Researcher: The target is a DUF6624 domain-containing protein from Acetobacteraceae: MAMFNTDWDNSQWVRGILKTHGWTRIVKAGKKSSRMMWLLIQHADNDPALQVMALRQIEPLMKTGQFDKADYALLTDRVSLATVGTQYYGSQLSCQHNHYAPFSLDAKGSDPKVLDARRASMGLMSEAKYLTYLPPHC

The starting nanobody, numbered sequentially like the target, is: QVQLVESGGGLVQPGGSLRLSCVASGFTFIRYEDNWFRQAPGKEREFVAGVSWSPGITYYADSVKGRFTVSRDDAKNTVYLQMNSLKPEDTGVYYCKRFVLAIREDLWGQGTQVTVSS

Structure prediction before any mutation:
Amino acid sequence: MAMFNTDWDNSQWVRGILKTHGWTRIVKAGKKSSRMMWLLIQHADNDPALQVMALRQIEPLMKTGQFDKADYALLTDRVSLATVGTQYYGSQLSCQHNHYAPFSLDAKGSDPKVLDARRASMGLMSEAKYLTYLPPHC
Amino acid sequence: QVQLVESGGGLVQPGGSLRLSCVASGFTFIRYEDNWFRQAPGKEREFVAGVSWSPGITYYADSVKGRFTVSRDDAKNTVYLQMNSLKPEDTGVYYCKRFVLAIREDLWGQGTQVTVSS
């Protein structure tokens, strides 16, 4: 657990592991290892290149069901916000005018039916239902 | 507006036990990670223990493994740290932290003092 000392130290450690072993080896090491590595990558907002590298390694594992769909959706949105400025699954929220609301969605994702179909494909509840669990003010 | 409040700290002799609580108020989230950190005077804040949003996954610093147990009661929105076999080096202010994945924010409590002294 010393690897939780700083985001930069953690990202450098994670980068070495991904270059040497790859996500396939991490998944074979078990759920705890896979979850820990994903959490460290999610915290690495100061290293979007690492997040992109991880996402590209995870994508093939999605095709074979070897990676958690919700974790993938959250990382996809973080990468997309950092690279394109919009998100696909509406998983990332901010405090906007005293209420939680999603960061910018792409043009098609502004239609709630499209957004919720995307979310359902990843095992996520509808955006509207998700927002009901949040405090009414922030 | 969202707050984490630690409690359960105090003065205890070496070998003793304490149970810390961290109550989160004002919201429910589906995906978050709860951690305990501690800070001794003049030292950097260090990780102690954590529990992921999956209830079966916990993490511990090597210095506390086998002595401390982290747990969470989602119904009470409370995270616990059971500290056994306490040592003088466990002395410090203990903070709970919640990382909420959807809002990209770390939420910190104000801390509770733990003093282990003979």

Modeller: All structures and effects here are computed, not measured, with each outcome resting on how a structure prediction model rates the interface.

Researcher: The first mutant is I103->V, in the nanobody's CDR3. The isoleucine lies against the target's L93 and Y100. What does shortening it do?

Modeller: Predicted binding is reduced, and the model finds no reliable placement for the mutant. Valine keeps the branched shape but is a carbon shorter, which may weaken the hydrophobic contact in this particular design. The starting design remains the parent sequence.

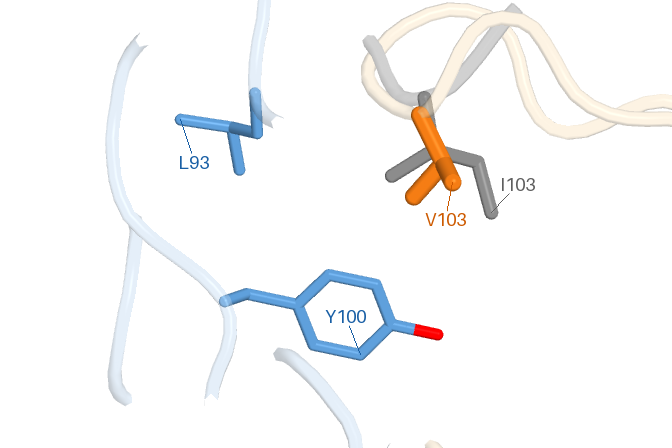
I103->V beside the target's L93 and Y100, with the old side chain gray, the new one orange and target residues blue. Each close-up shows one of several predicted models, with close polar atoms joined by dashes; the description keeps to bonds found in a majority of the models.

Researcher: What about F29->H in CDR1 with D106->I in CDR3? F29 rests on the target's L134, while D106 only grazes its H43.

Modeller: This mutant ranks lower, with no dependable complex to inspect. Histidine is a more polar partner for a leucine, and isoleucine cannot hydrogen-bond to a histidine through its side chain. Either could matter, and neither edit is kept.

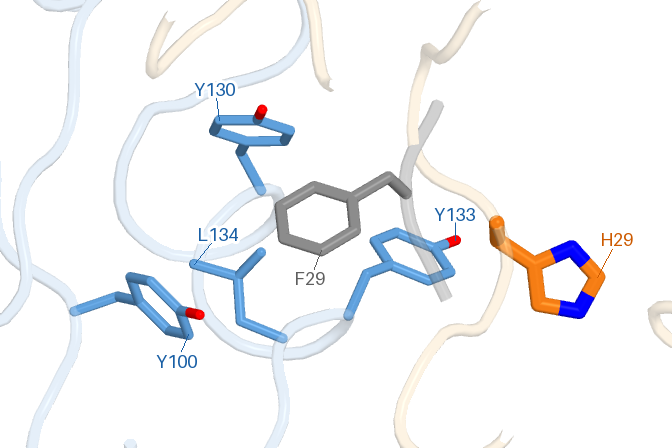
F29->H, overlaid on the parent sequence's pose, near the target's Y130, Y133 and L134.

Researcher: Take I30->V with F99->P. In CDR1, I30 contacts the target's M125 and Y130, and in CDR3, F99 leans on the target's H43.

Modeller: The pair is predicted to bind more weakly, and its docking is uncertain. Valine offers less hydrophobic surface, while proline removes an aromatic ring and restricts the backbone at the base of CDR3. Their effects cannot be separated, and the parent sequence stays.

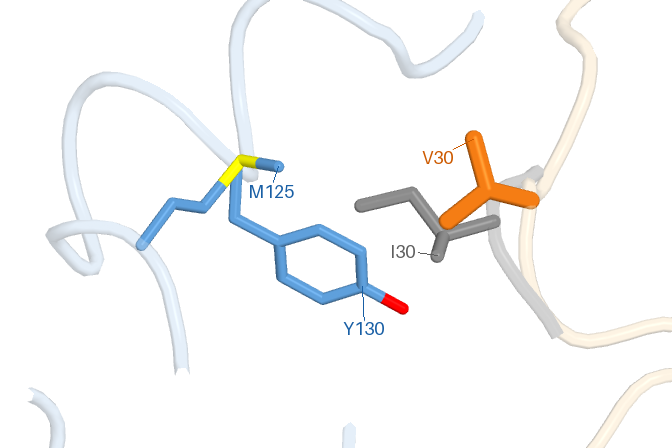
I30->V, superimposed on the parent sequence's pose, with the target's M125 and Y130.

Researcher: In CDR2, I57 lies along R35 on a target helix. How does I57->V fare?

Modeller: It is inferior by the score and is dropped. No trustworthy pose emerges, so the reason is a guess: arginine has a hydrocarbon stem beneath its charged tip, and isoleucine may cover that better than valine does.

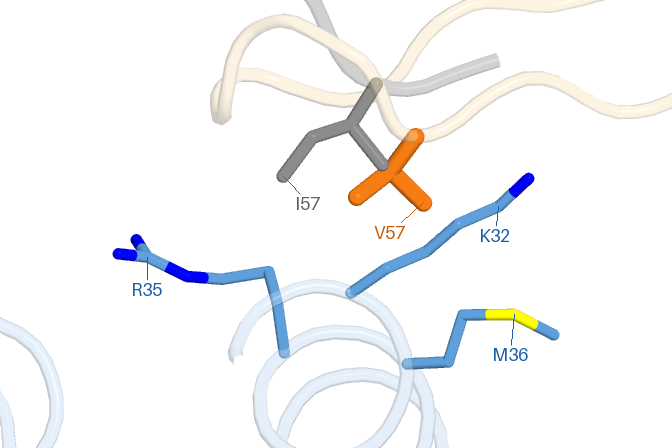
I57->V next to the target's K32, R35 and M36.

Researcher: R104 in CDR3 presses against the target's R78, putting positive charges close together. What happens with R104->S?

Modeller: The mutant is less likely to bind, by the model, which cannot place it with confidence. Serine removes the like charge but also most of the side chain. I infer that the contact made by a large residue outweighs the repulsion, and R104 stays.

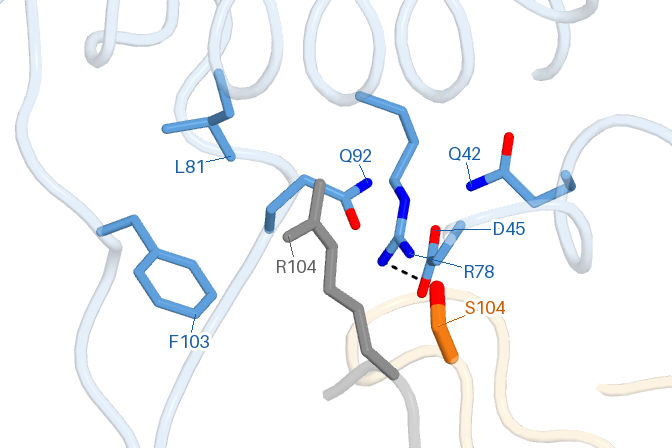
R104->S among the target's D45, R78, Q92 and F103.

Researcher: Consider F99->S with A102->V, both in CDR3. F99 meets the target's H43. A102 nestles against the target's L93 and Y130, and its backbone hydrogen-bonds to that of L93.

Modeller: Predicted binding is reduced, with no settled arrangement of the chains. Serine gives up the ring beside H43, and a branched valine might crowd the close backbone pairing with the strand carrying L93. Either or both could be responsible, and the parent sequence is retained.

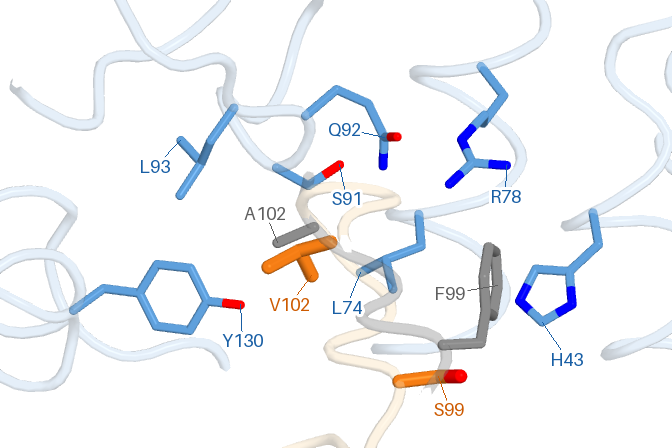
A102->V and F99->S, with the target's H43, R78, L93 and Y130.

Researcher: And E33->Y with L101->W? E33, in CDR1, touches the target's L39. L101, in CDR3, sits against the target's W38 and L74, with a backbone hydrogen bond to its R78.

Modeller: That combination ranks lower and is discarded. Both edits add bulky rings facing the target's helices, so crowding is plausible, but the predicted complex is too uncertain to show it.

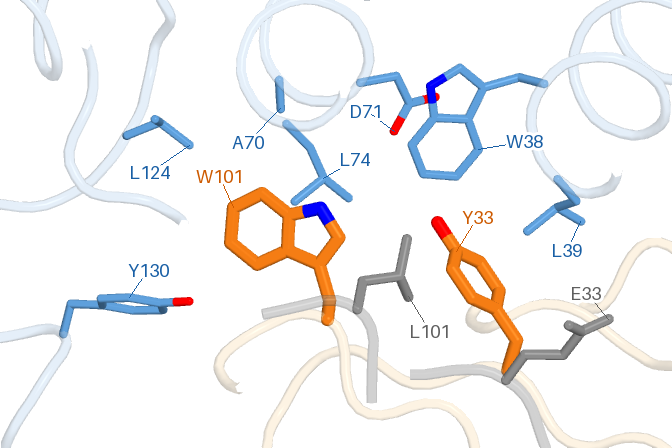
L101->W and E33->Y near the target's W38, L39 and L74.

Researcher: Suppose Y59->F in CDR2 comes with I103->L. Y59 contacts the target's K32 and M36, and I103 its L93 and Y100.

Modeller: The mutant is predicted to bind more weakly and lacks a convincing pose. Both edits look conservative, yet one removes a hydroxyl capable of hydrogen bonding and the other moves a side-chain branch. I cannot tell which matters, and neither carries forward.

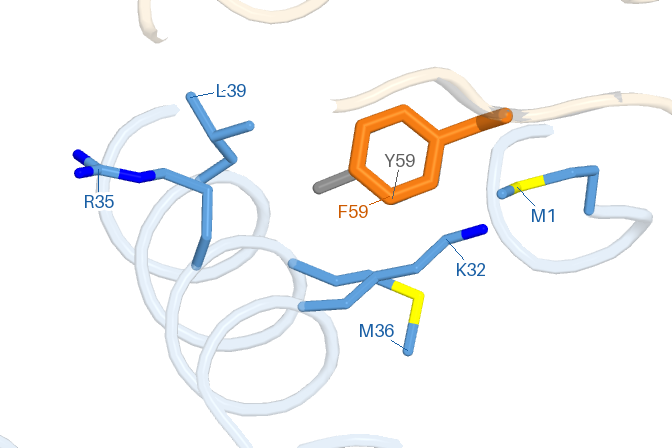
Y59->F, laid over the parent sequence's pose, beside the target's K32, M36 and L39.

Researcher: What does I103->P do alone, at that same contact with the target's L93 and Y100?

Modeller: It is inferior by the score, and the model is unsure where it docks. Proline loses the branched side chain and constrains the backbone next to A102, which could disturb that residue's pairing with the target's L93. The parent sequence stands.

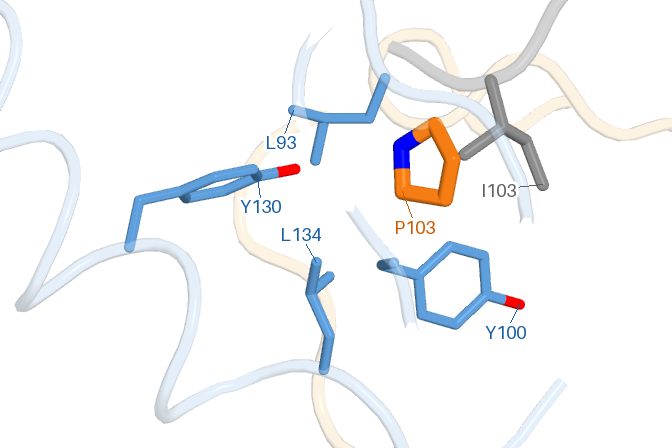
I103->P with the target's L93, Y100, Y130 and L134.

Researcher: How about F29->S with F99->Y? The old rings touch the target's L134 and H43, respectively.

Modeller: Predicted binding is essentially unchanged. Y99 keeps the H43 contact and adds a hydrogen bond to the target's R78, while S29 only brushes its Y133 and L134. Elsewhere, the nanobody's V2, E33 and Y59 pick up the target's P135, H43 and F4, respectively, but T58 and Y59 lose hold of the target's K32. Gains and losses may cancel, and the edits are not adopted.

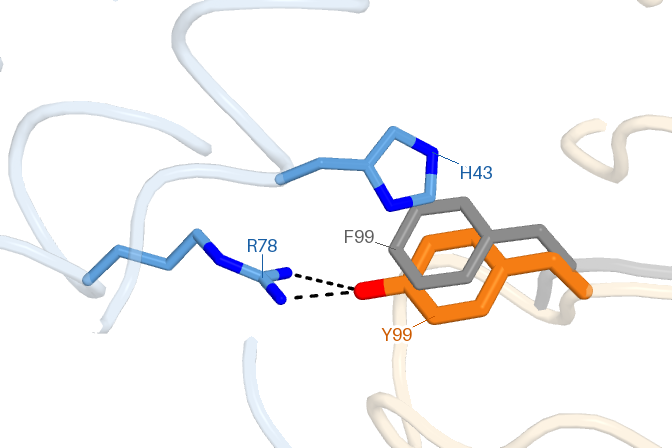
F99->Y beside the target's H43 and R78.

Researcher: Now F99->R with A102->F. F99 has the target's H43 as its partner, and A102 its L93 and Y130.

Modeller: By the model, this mutant is less likely to bind, and no reliable complex forms. Arginine would bring positive charge near the target's R78, and phenylalanine may be too large where the backbones meet. Both explanations are tentative, and the parent sequence is kept.

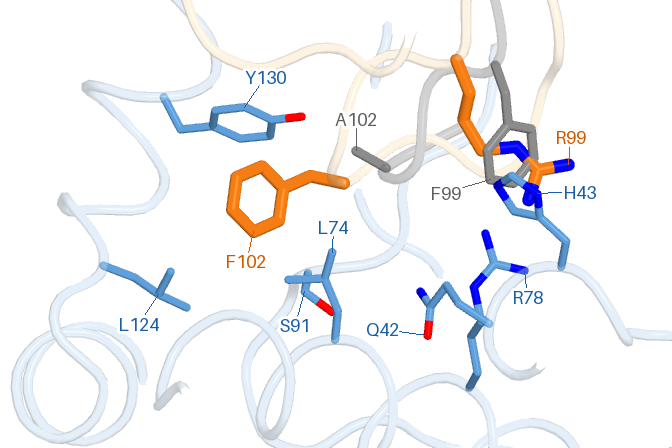
A102->F and F99->R among the target's H43, R78 and Y130.

Researcher: What about F99->W with L101->Y? F99 rests on the target's H43, while L101 touches its W38 and L74 and bonds through the backbone to R78.

Modeller: Predicted binding is improved, and this becomes the parent sequence. W99 spans the target's H43 and R78. Y101 contacts the target's Q42, L74, R78 and Q92, keeps the backbone bond to R78, and adds hydrogen bonds to Q92 and the backbone of L74. Broad aromatic faces can suit histidine and arginine neighbours, but the gain cannot be assigned to either edit alone.

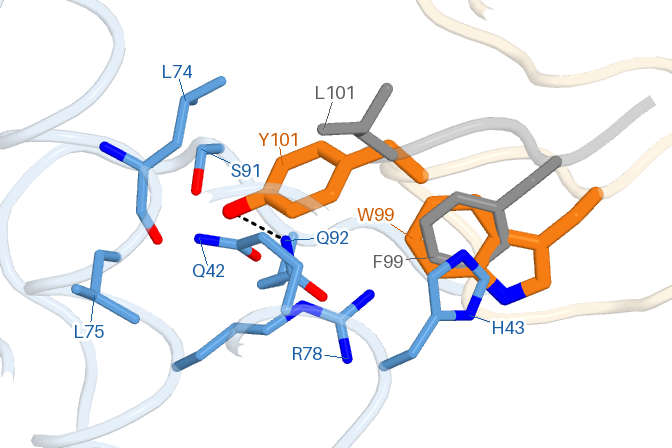
L101->Y and F99->W with the target's Q42, H43, L74, R78 and Q92.

Researcher: On that parent sequence, take F29->I with R104->Y. F29 now covers the target's L134 and P135. R104 forms a salt bridge with the target's D45 and lies against its Q92 and like-charged R78.

Modeller: The mutant ranks about level, though its pose shifts. Y104 hydrogen-bonds to the target's D45, contacts its R78, Q92 and F103, and makes backbone bonds to R78 and L93. The nanobody's W99 gains the target's W38 and L74, and T28 bonds to the backbone of the target's Y133. However, I29 scarcely reaches Y133, and the nanobody's F27 leaves the target's Y133, L134 and P135. CDR3 seems to gain what CDR1 gives up, and the parent sequence stays.

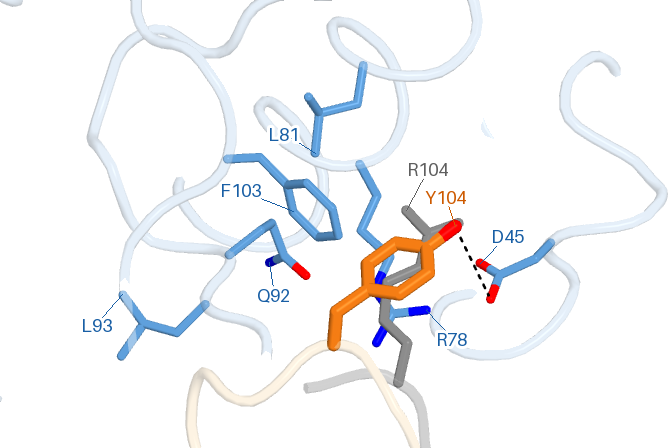
R104->Y surrounded by the target's D45, R78, Q92, L93 and F103.

Researcher: What if W53->D in CDR2 accompanies I103->V? W53 lies across the target's R35, W38 and L39, and I103 still touches its L93 and Y100.

Modeller: This mutant is predicted to bind more tightly and becomes the parent sequence. D53 makes a salt bridge with the target's R35, while V103 retains only Y100. The nanobody's Y101 moves onto the target's W38 and L39, giving up its packing with Q42 and R78 and its bond to the L74 backbone. The nanobody's Y59 gains a hydrogen bond to the backbone of the target's K32.

Since I103->V alone ranks lower in the starting design, the new charge pair is a tempting explanation. But the background differs too, and W53->D is not isolated, so an edit's value may depend on its company.

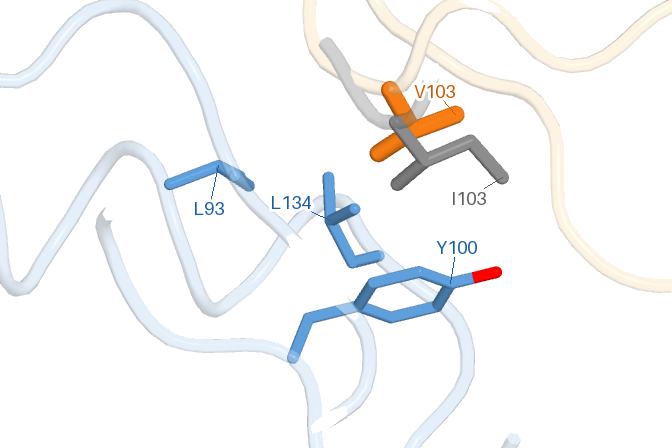
I103->V near the target's L93, Y100 and L134.

Researcher: And Y101->L, which restores the original residue? Y101 now rests on the target's W38 and L39, with a backbone bond to R78.

Modeller: Predicted binding is greatly improved, and the edit is kept. L101 contacts the target's W38, L39 and L74. The nanobody's D106 gains a hydrogen bond to the target's H43, while Y59 loses L39. With W53 gone and the tyrosine's side-chain bonds no longer in place, a compact leucine probably fits this hydrophobic patch better. Tyrosine's part in an earlier improved pair evidently does not make it the preferred residue here.

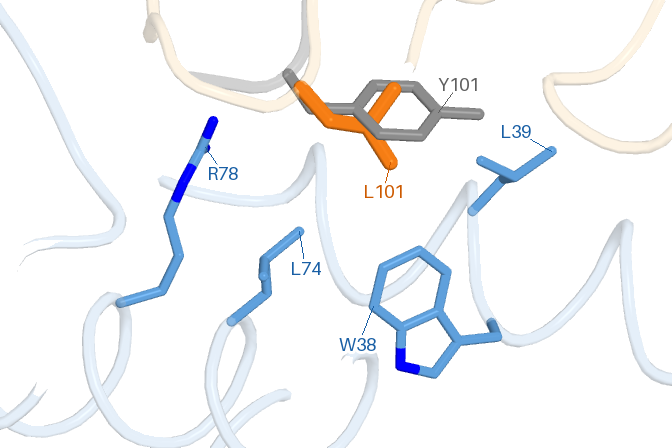
Y101->L against the target's W38, L39, L74 and R78.

Researcher: Which design ranks highest overall?

Modeller: That last mutant does. It ranks far above the start, has a confidently predicted interface, and carries W53->D, F99->W and I103->V: QVQLVESGGGLVQPGGSLRLSCVASGFTFIRYEDNWFRQAPGKEREFVAGVSDSPGITYYADSVKGRFTVSRDDAKNTVYLQMNSLKPEDTGVYYCKRWVLAVREDLWGQGTQVTVSS

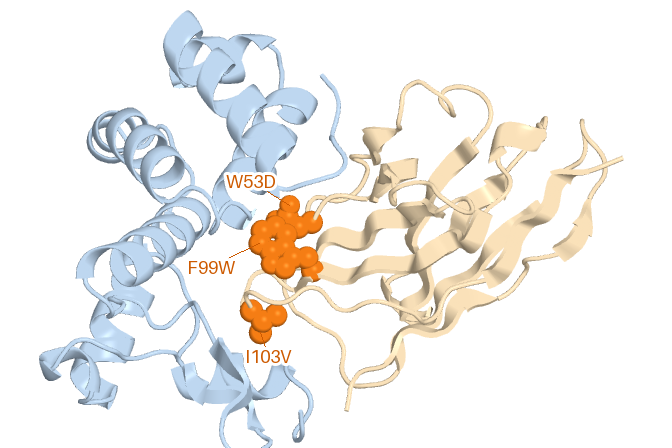
The whole final complex, with the target pale blue, the nanobody pale orange and side chains that differ from the start as orange spheres.

Researcher: So what does this target want from a binder?

Modeller: The predictions favor a closely fitted CDR3. That means leucine at 101 against the target's W38, L39 and L74, and a large aromatic at 99 beside its Q42 and H43. Small A102 pairs with the backbone of the target's L93, and a branched hydrophobic residue at 103 meets its Y100, with valine succeeding only alongside other edits. Position 104 appears to need a large side chain able to bond to the target's D45, while D106 bonds to its H43.

In CDR2, the favored design offers acidic D53 to the target's R35, with I57 and Y59 along the same helix. In CDR1, hydrophobic F27, F29 and I30 cover the target's M125, Y130 and Y133 to P136, and R31 pairs with its D71. Framework F47 contacts the target's M3 to N5.

The predictions argue against shortening I57, serine at 104, proline at 103, and tyrosine at 101 once D53 and V103 are present. Enlarging A102 and removing the ring at 99 also look unfavorable, though that evidence comes only from paired edits.